# Tuning an antibody against yeast GBP2

The antibody Fv studied here covers a largely helical face of GBP2, a single-strand telomeric DNA-binding protein from Saccharomyces cerevisiae. This surface offers acidic side chains, an exposed proline, hydrophobic patches and a neighbouring strand bearing tyrosines.

Target sequence: GSHIDETAAKFTEGVNPGGDRNCFIYCSNLPFSTARSDLFDLFGPIGKINNAELKPQENGQPTGVAVVEYENLVDADFCIQKLNNYNYGGCSLQISYARRD

Starting antibody: VH: DVQLQESGPSLVKPSQTLSLTCSVTGDSISSRAWSWIRKFPGNRLEYMGYVLSNDTHEYNPSLKSRISITRDTSKNQYYLDLNSVTTEDTATYYCANLFRPYWGQGTLVTVSA VL: DIVLTQSPATLSVTPGNSVSLSCRASQSVGDNLHWYQQKSHESPRLLIKYADDLMSGIPSRFSGSGSGTDFTLSINSVETEDFGMYFCQQRDFFLFTFGGGTKLEIK

In silico complex, binder last:
């Protein structure tokens, strides 16, 4: 519902790709059918996740974007190493450190 | 309350395909990652692989040419096929979600002539 | 290829005493090391995630410690229901591996 959308909006608001090394991961090109729980199954094997949210719909269409916060910096490094360009549900994921402007 | 139950043959001959079904109740398999694990005689556990909600799968490299994990969301079931079995594939097979976690009770499969 | 080596293979203990079980990784796994218990005729049960994070519903006499390559599961004042197999597990993205296990048995 709208409550869930507001929480995701706060976590993903102002977050962009191509940041310097940090614990936040920006992921784009997710299949539009991706649910929040899928993020934990995809990113959880990398390391301990503090939070993960899908960026809410824009213009009635899923963004295909998620932001993931790992507890440990080295896990964010590993995430990019293993999952950038990973074929997930027919989509090639684009993963980098997130930046907050 | 989530329950996982393995079903299939308890005896398979060498060179045949071992086929098992995991039936899931209390949760939808379309929203979770589901895996197969086996326990050999002598208590060694081996992770076999998983399938994700969008049918993306990852298999243990030691099994890569022999294993297939598939699912049928309309039946809320997922499956293991292990080809060309030998007596070394004798084990108790578990279906599981390792992240929640949930485990089935396990089913012993013996590979014997 | 990460190998997890558990020692000892068998540990005999009188209830009431405390024990420590070792898991050593062939290369660093950070804190991405998890502990399972499996009693006879039961499915494995996750006790501790991420080296030291005790799962809900698991008695406080269980604890985990370590990072990198050397990990320990401790049981303070072993109870009769604690006997069984203990496995460590690590996750290398999609390739999960288990240690060979430690059998905890009554002395």

All structures and changes in binding described here are computed predictions, not measurements. Antibody residues carry H: for the heavy chain or L: for the light, and unprefixed residues belong to the target. Numbering is sequential along each chain. Every step mutates the running best, initially the starting antibody.

## Step 1: H:L52F and H:N54L

In CDR-H2, H:Leu52 rests on Tyr88, and H:Asn54 on Tyr88 and Gly89. Does more hydrophobic surface help here?

The variant ranks far lower. It has no reliably modelled pose, so contacts cannot explain why.

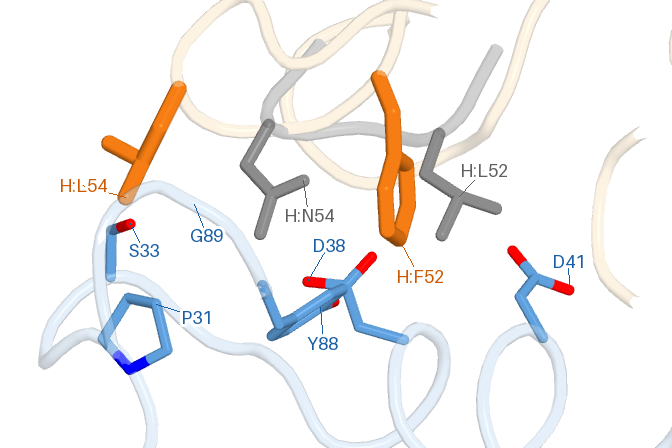
H:L52F and H:N54L, with old side chains gray and new ones orange, near target residues Asp41, Tyr88 and Gly89 in blue. Here and below, any dashes link polar atoms that lie close in one sampled model; only those that persist from model to model count as bonds in the text.

## Step 2: H:N54D, L:Y50V and L:F93E

H:Asn54 touches Tyr88 and Gly89, L:Tyr50 lies against Gly47 and Lys48, and L:Phe93 meets Ile46, Lys82, Leu83 and Tyr86. What comes of adding acids and removing rings?

Predicted binding is greatly reduced, and no dependable pose emerges. Lost aromatic packing is a plausible cause.

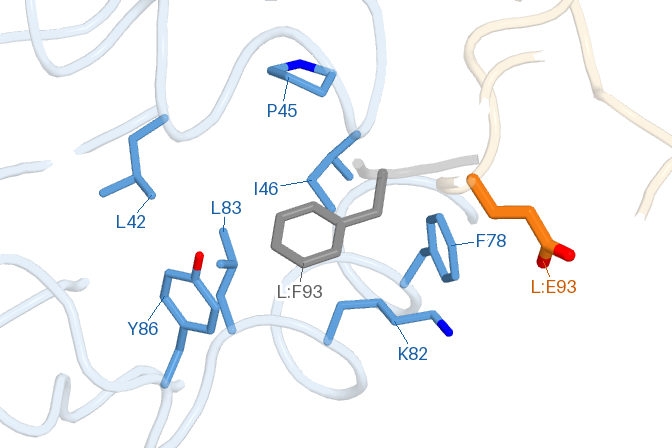
L:F93E overlaid on the earlier pose, near Ile46, Lys82, Leu83 and Tyr86.

## Step 3: H:L52F, L:R91S and L:D92T

H:Leu52 contacts Tyr88, while in CDR-L3, L:Arg91 only grazes Pro45 and L:Asp92 skims Phe78 and Lys82. How do a ring and two small, neutral side chains compare?

This design is predicted to bind far better and becomes the running best. H:Phe52 spans Leu42 and Tyr88, L:Ser91 sits against Pro45 and hydrogen-bonds to its backbone, and L:Thr92 leans on Phe78.

Elsewhere, H:Arg100 gains a salt bridge to Asp41, L:Asn32 hydrogen-bonds to Asp75, and L:Asp31 escapes the like charges of Glu71 and Asp75, although L:Phe93 leaves Ile46. Closer packing and less repulsion probably contribute, but no single mutation can take the credit.

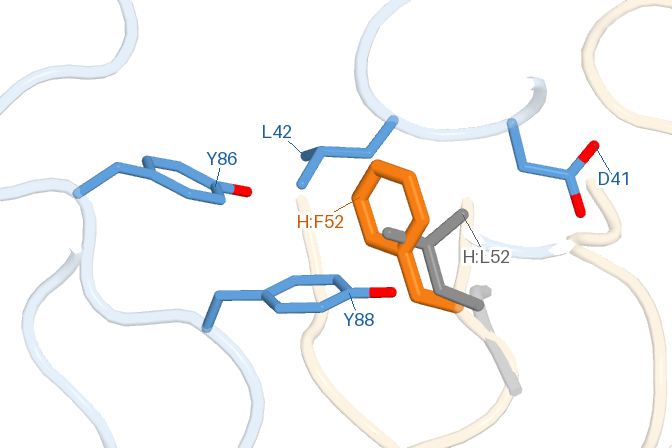
H:L52F beside Asp41, Leu42, Tyr86 and Tyr88.

## Step 4: H:N54L and H:F99M

H:Asn54 adjoins Tyr88 and Gly89, and H:Phe99 in CDR-H3 covers Gly44 and Pro45. Can leucine and methionine stand in?

The pair is expected to reduce affinity sharply. The antibody's placement becomes uncertain, leaving the cause open.

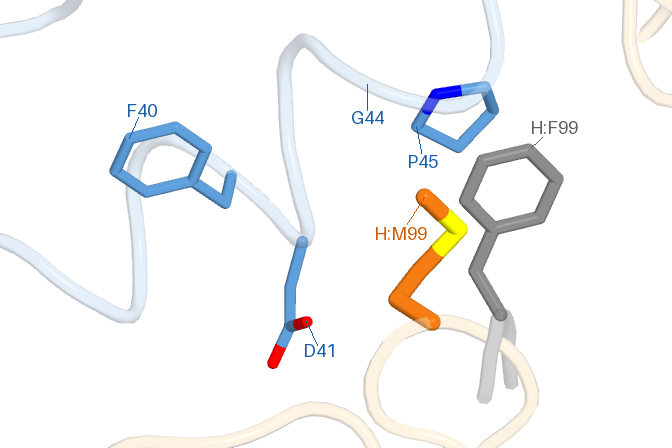
H:F99M near Phe40, Asp41, Gly44 and Pro45.

## Step 5: H:F52N and L:S91W

H:Phe52 touches Leu42 and Tyr88, and L:Ser91 bonds to the Pro45 backbone. What if the first shrinks and the second grows?

The result is far inferior by the score. In a different pose, H:Asn52 merely brushes Phe40, Gly44 and Pro45, while L:Trp91 meets Leu83 and Tyr86. Tryptophan may be too large for serine's place.

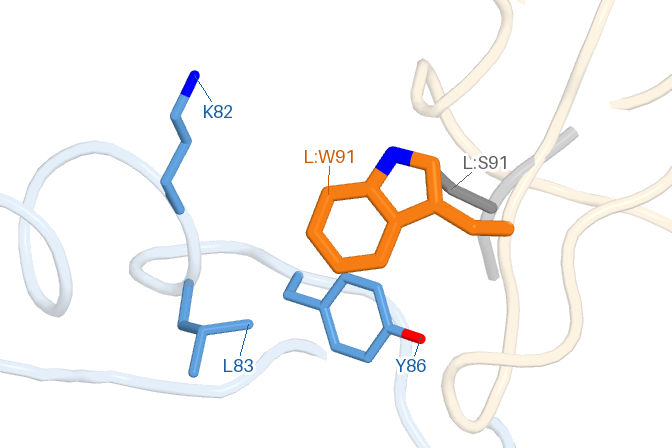
L:S91W near Lys82, Leu83 and Tyr86, with the old binder overlaid on the new pose.

## Step 6: H:N54F and H:F99M

H:Asn54 lies on Tyr88 and Gly89, and H:Phe99 on Gly44 and Pro45. How does adding one ring while removing the other fare?

The design ranks lower. H:Phe54 additionally reaches Pro31, Ser33 and Thr34, but H:Met99 finds no lasting contact. Hydrogen bonds to Asp38, Asp41 and the Gly89 backbone disappear, which may outweigh the added packing and a new bond from H:Ser53 to Tyr88.

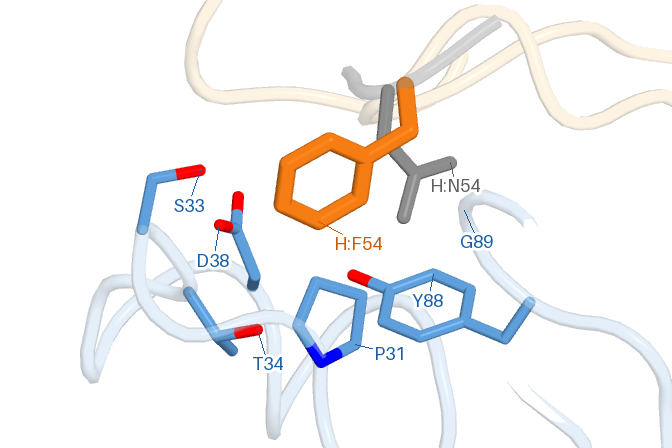
H:N54F among Pro31, Ser33, Thr34, Tyr88 and Gly89.

## Step 7: H:S31L and L:T92M

H:Ser31 in CDR-H1 lightly touches Ser37, Asp38 and Asp41, and L:Thr92 contacts Phe78. Do longer, nonpolar side chains suit these sites?

The variant is predicted to bind far worse. L:Met92 holds no steady contact, and H:Leu31 grazes Pro45 and Lys82, suggesting a shifted antibody. Leucine may be a poor neighbour for the acidic patch.

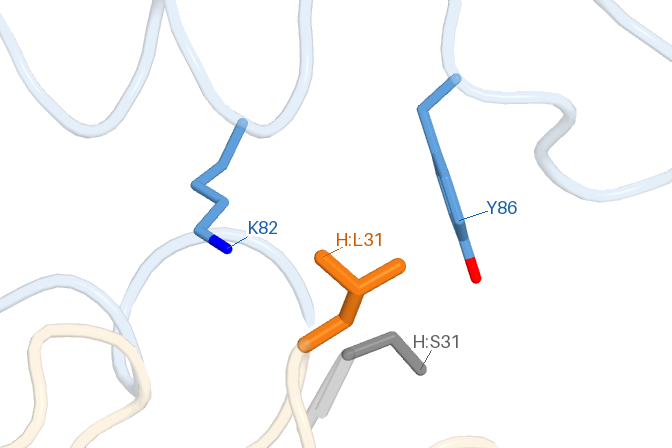
H:S31L near Lys82 and Tyr86, with the old binder overlaid on the new pose.

## Step 8: H:S31L, H:F52Q and L:S91E

H:Ser31 borders that acidic patch, H:Phe52 meets Leu42 and Tyr88, and L:Ser91 bonds to Pro45. What happens when all three change?

Predicted binding is much reduced, with no trustworthy pose. Losing the ring and crowding a charge against Pro45 could both contribute.

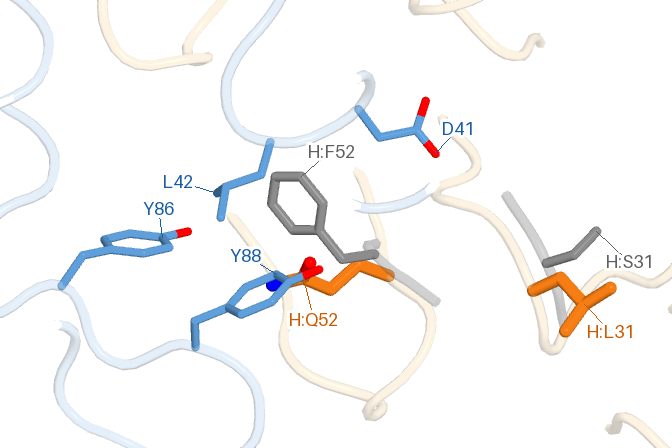
H:F52Q and H:S31L overlaid on the earlier pose, with Asp41, Leu42, Tyr86 and Tyr88.

## Step 9: H:N54F, L:G30N and L:Y50E

H:Asn54 touches Tyr88 and Gly89, and L:Gly30 skims Val74 and Phe78. L:Tyr50 covers Gly47 and Lys48 and bonds to the Gly44 backbone. Could a glutamate near Lys48 pay off in this combination?

It ranks far lower and cannot be placed reliably. Glutamate probably cannot reproduce tyrosine's packing, though the other mutations may matter too.

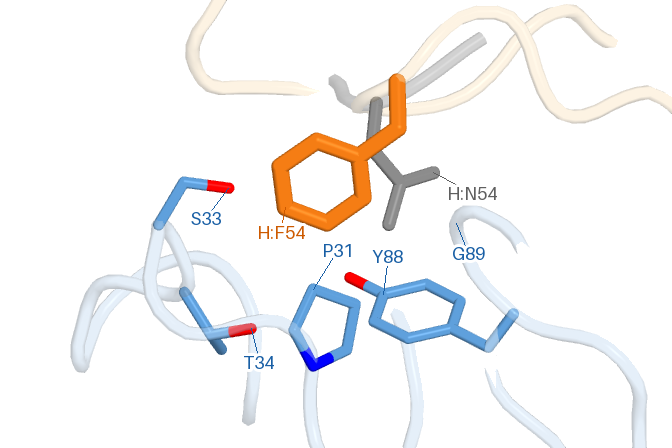
H:N54F overlaid on the earlier pose, near Pro31, Tyr88 and Gly89.

## Step 10: H:F99M and L:D31K

H:Phe99 rests on Gly44 and Pro45, while L:Asp31 in CDR-L1 hydrogen-bonds to Asn72. What do a flexible side chain and a charge reversal bring?

Together they are expected to enhance affinity, and both enter the running best. H:Met99 keeps Pro45, and L:Lys31 scarcely reaches Asn72. The H:Arg100 salt bridge to Asp41 is lost, as is L:Phe94's contact with Tyr86, so contacts do not explain the gain. Lysine may better suit nearby Glu71 and Asp75.

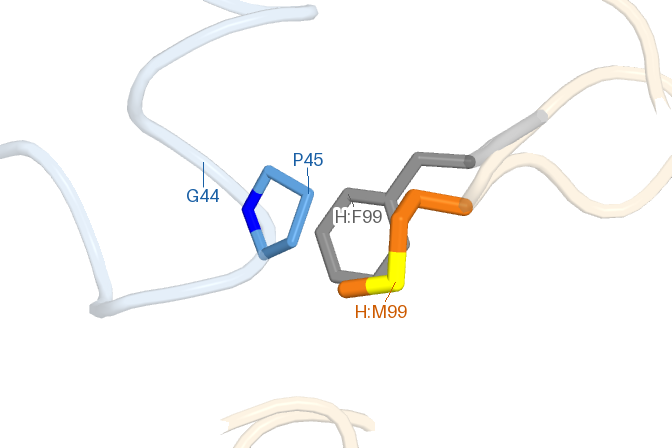
H:F99M beside Gly44 and Pro45.

## Step 11: L:S91V and L:F93A

L:Ser91 bonds to the Pro45 backbone, and L:Phe93 lies against Phe78 and Lys82. Are the hydroxyl and ring dispensable?

This variant is predicted to bind worse. L:Val91 touches Pro45 without the hydrogen bond, and L:Ala93 retains only Lys82. L:Tyr50 loses its Gly44 bond and L:Phe96 leaves Pro45. New contacts with Asp41, Leu42 and Gly44 apparently fail to compensate.

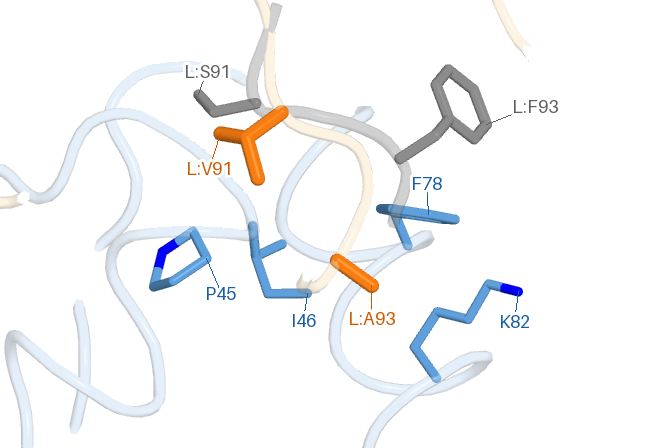
L:S91V and L:F93A near Pro45, Phe78 and Lys82, with the old binder overlaid on the new pose.

## Step 12: H:F52T and L:S91Y

H:Phe52 now nestles among Asp41, Leu42, Tyr86 and Tyr88, while L:Ser91 holds Pro45. Can the aromatic bulk move between these positions?

By the score, the design is far inferior, and its pose is unresolved. Threonine probably underfills one site while tyrosine overfills the other.

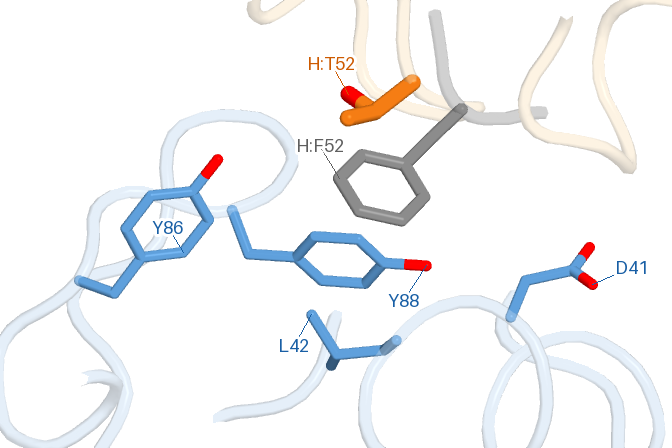
H:F52T with Asp41, Leu42, Tyr86 and Tyr88.

## Step 13: H:N54M, H:R100Y and L:N32Y

H:Asn54 contacts Tyr88 and Gly89, H:Arg100 grazes Asp41, and L:Asn32 hydrogen-bonds to Asp75 and the Ile46 backbone. Would less polar replacements serve?

They are expected to reduce affinity greatly. No clear pose results, but disruption of L:Asn32's hydrogen bonds is one possible cause.

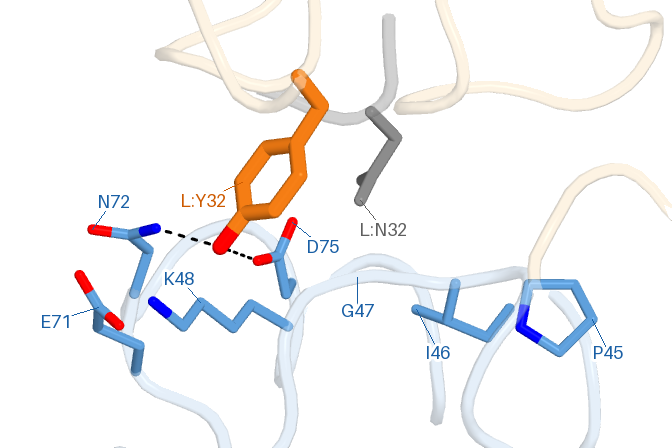
L:N32Y near Ile46, Glu71, Asn72 and Asp75.

## Step 14: H:N54F and L:K31N

H:Asn54 sits on Tyr88 and Gly89, and L:Lys31 just brushes Asn72. How do phenylalanine and asparagine compare?

The variant ranks far lower. L:Asn31 bonds to Asn72, and H:Phe54 again reaches Pro31, Ser33 and Thr34. However, H:Ser53 switches its hydrogen bond from Asp38 to Tyr88, H:Thr56 loses its Gly89 bond, and H:Met99 leaves Pro45. The resemblance to step 6 suggests that the ring disturbs CDR-H2.

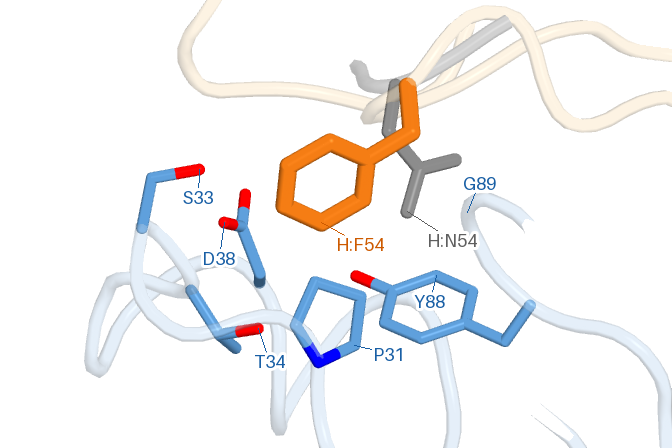
H:N54F with Pro31, Asp38, Tyr88 and Gly89.

## Step 15: H:F52Y, H:E58M and L:F93Q

H:Phe52 meets Asp41, Leu42, Tyr86 and Tyr88, H:Glu58 hydrogen-bonds to Tyr86, and L:Phe93 covers Phe78 and Lys82. What does redistributing polar groups do?

Predicted binding is strongly reduced, without a convincing pose. Methionine cannot replace glutamate's hydrogen bond, and the added polarity may suit the packing sites poorly.

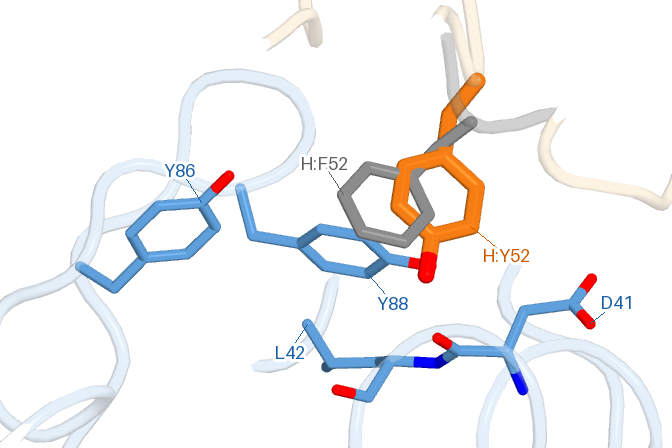
H:F52Y overlaid on the earlier pose, beside Asp41, Leu42, Tyr86 and Tyr88.

## What GBP2 wants from a binder

The overall best comes from step 10. It carries H:L52F, H:F99M, L:D31K, L:R91S and L:D92T, and is predicted to bind far better than the start.

Final antibody: VH: DVQLQESGPSLVKPSQTLSLTCSVTGDSISSRAWSWIRKFPGNRLEYMGYVFSNDTHEYNPSLKSRISITRDTSKNQYYLDLNSVTTEDTATYYCANLMRPYWGQGTLVTVSA VL: DIVLTQSPATLSVTPGNSVSLSCRASQSVGKNLHWYQQKSHESPRLLIKYADDLMSGIPSRFSGSGSGTDFTLSINSVETEDFGMYFCQQSTFFLFTFGGGTKLEIK

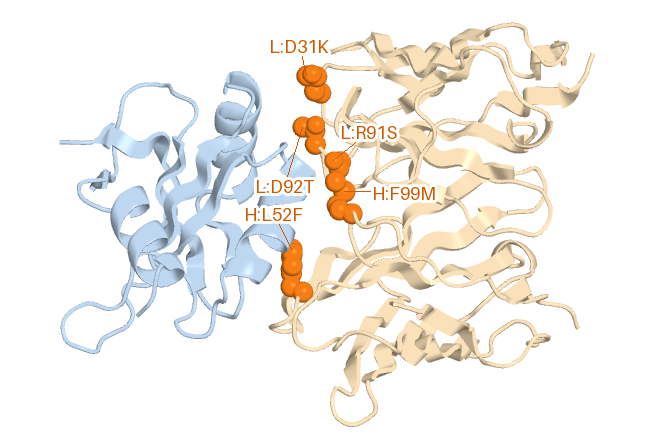
The final complex, with the target pale blue, the binder pale orange and side chains that differ from the start as orange spheres.

Because mutations always come in groups, preferences at single positions are inferences. Around Tyr86 and Tyr88, the predictions favor an aromatic, nonpolar H:Phe52 accompanied by polar H:Ser53, H:Asn54, H:Thr56 and H:Glu58. Nearby, the H:Ala33 backbone bonds to Asp41.

At Pro45, they favor a small hydrogen-bond donor, L:Ser91, alongside hydrophobic H:Met99 and L:Phe96. L:Thr92 and L:Phe93 cover Phe78, L:Tyr50 and L:Asn32 bond to the target backbone, and L:Asp53 pairs with Lys48.

The predictions disfavor combinations that replace H:Asn54, put bulk or charge at L:Ser91, or strip the rings from H:Phe52, L:Tyr50 or L:Phe93. They tend to reward added packing where the surrounding hydrogen bonds survive.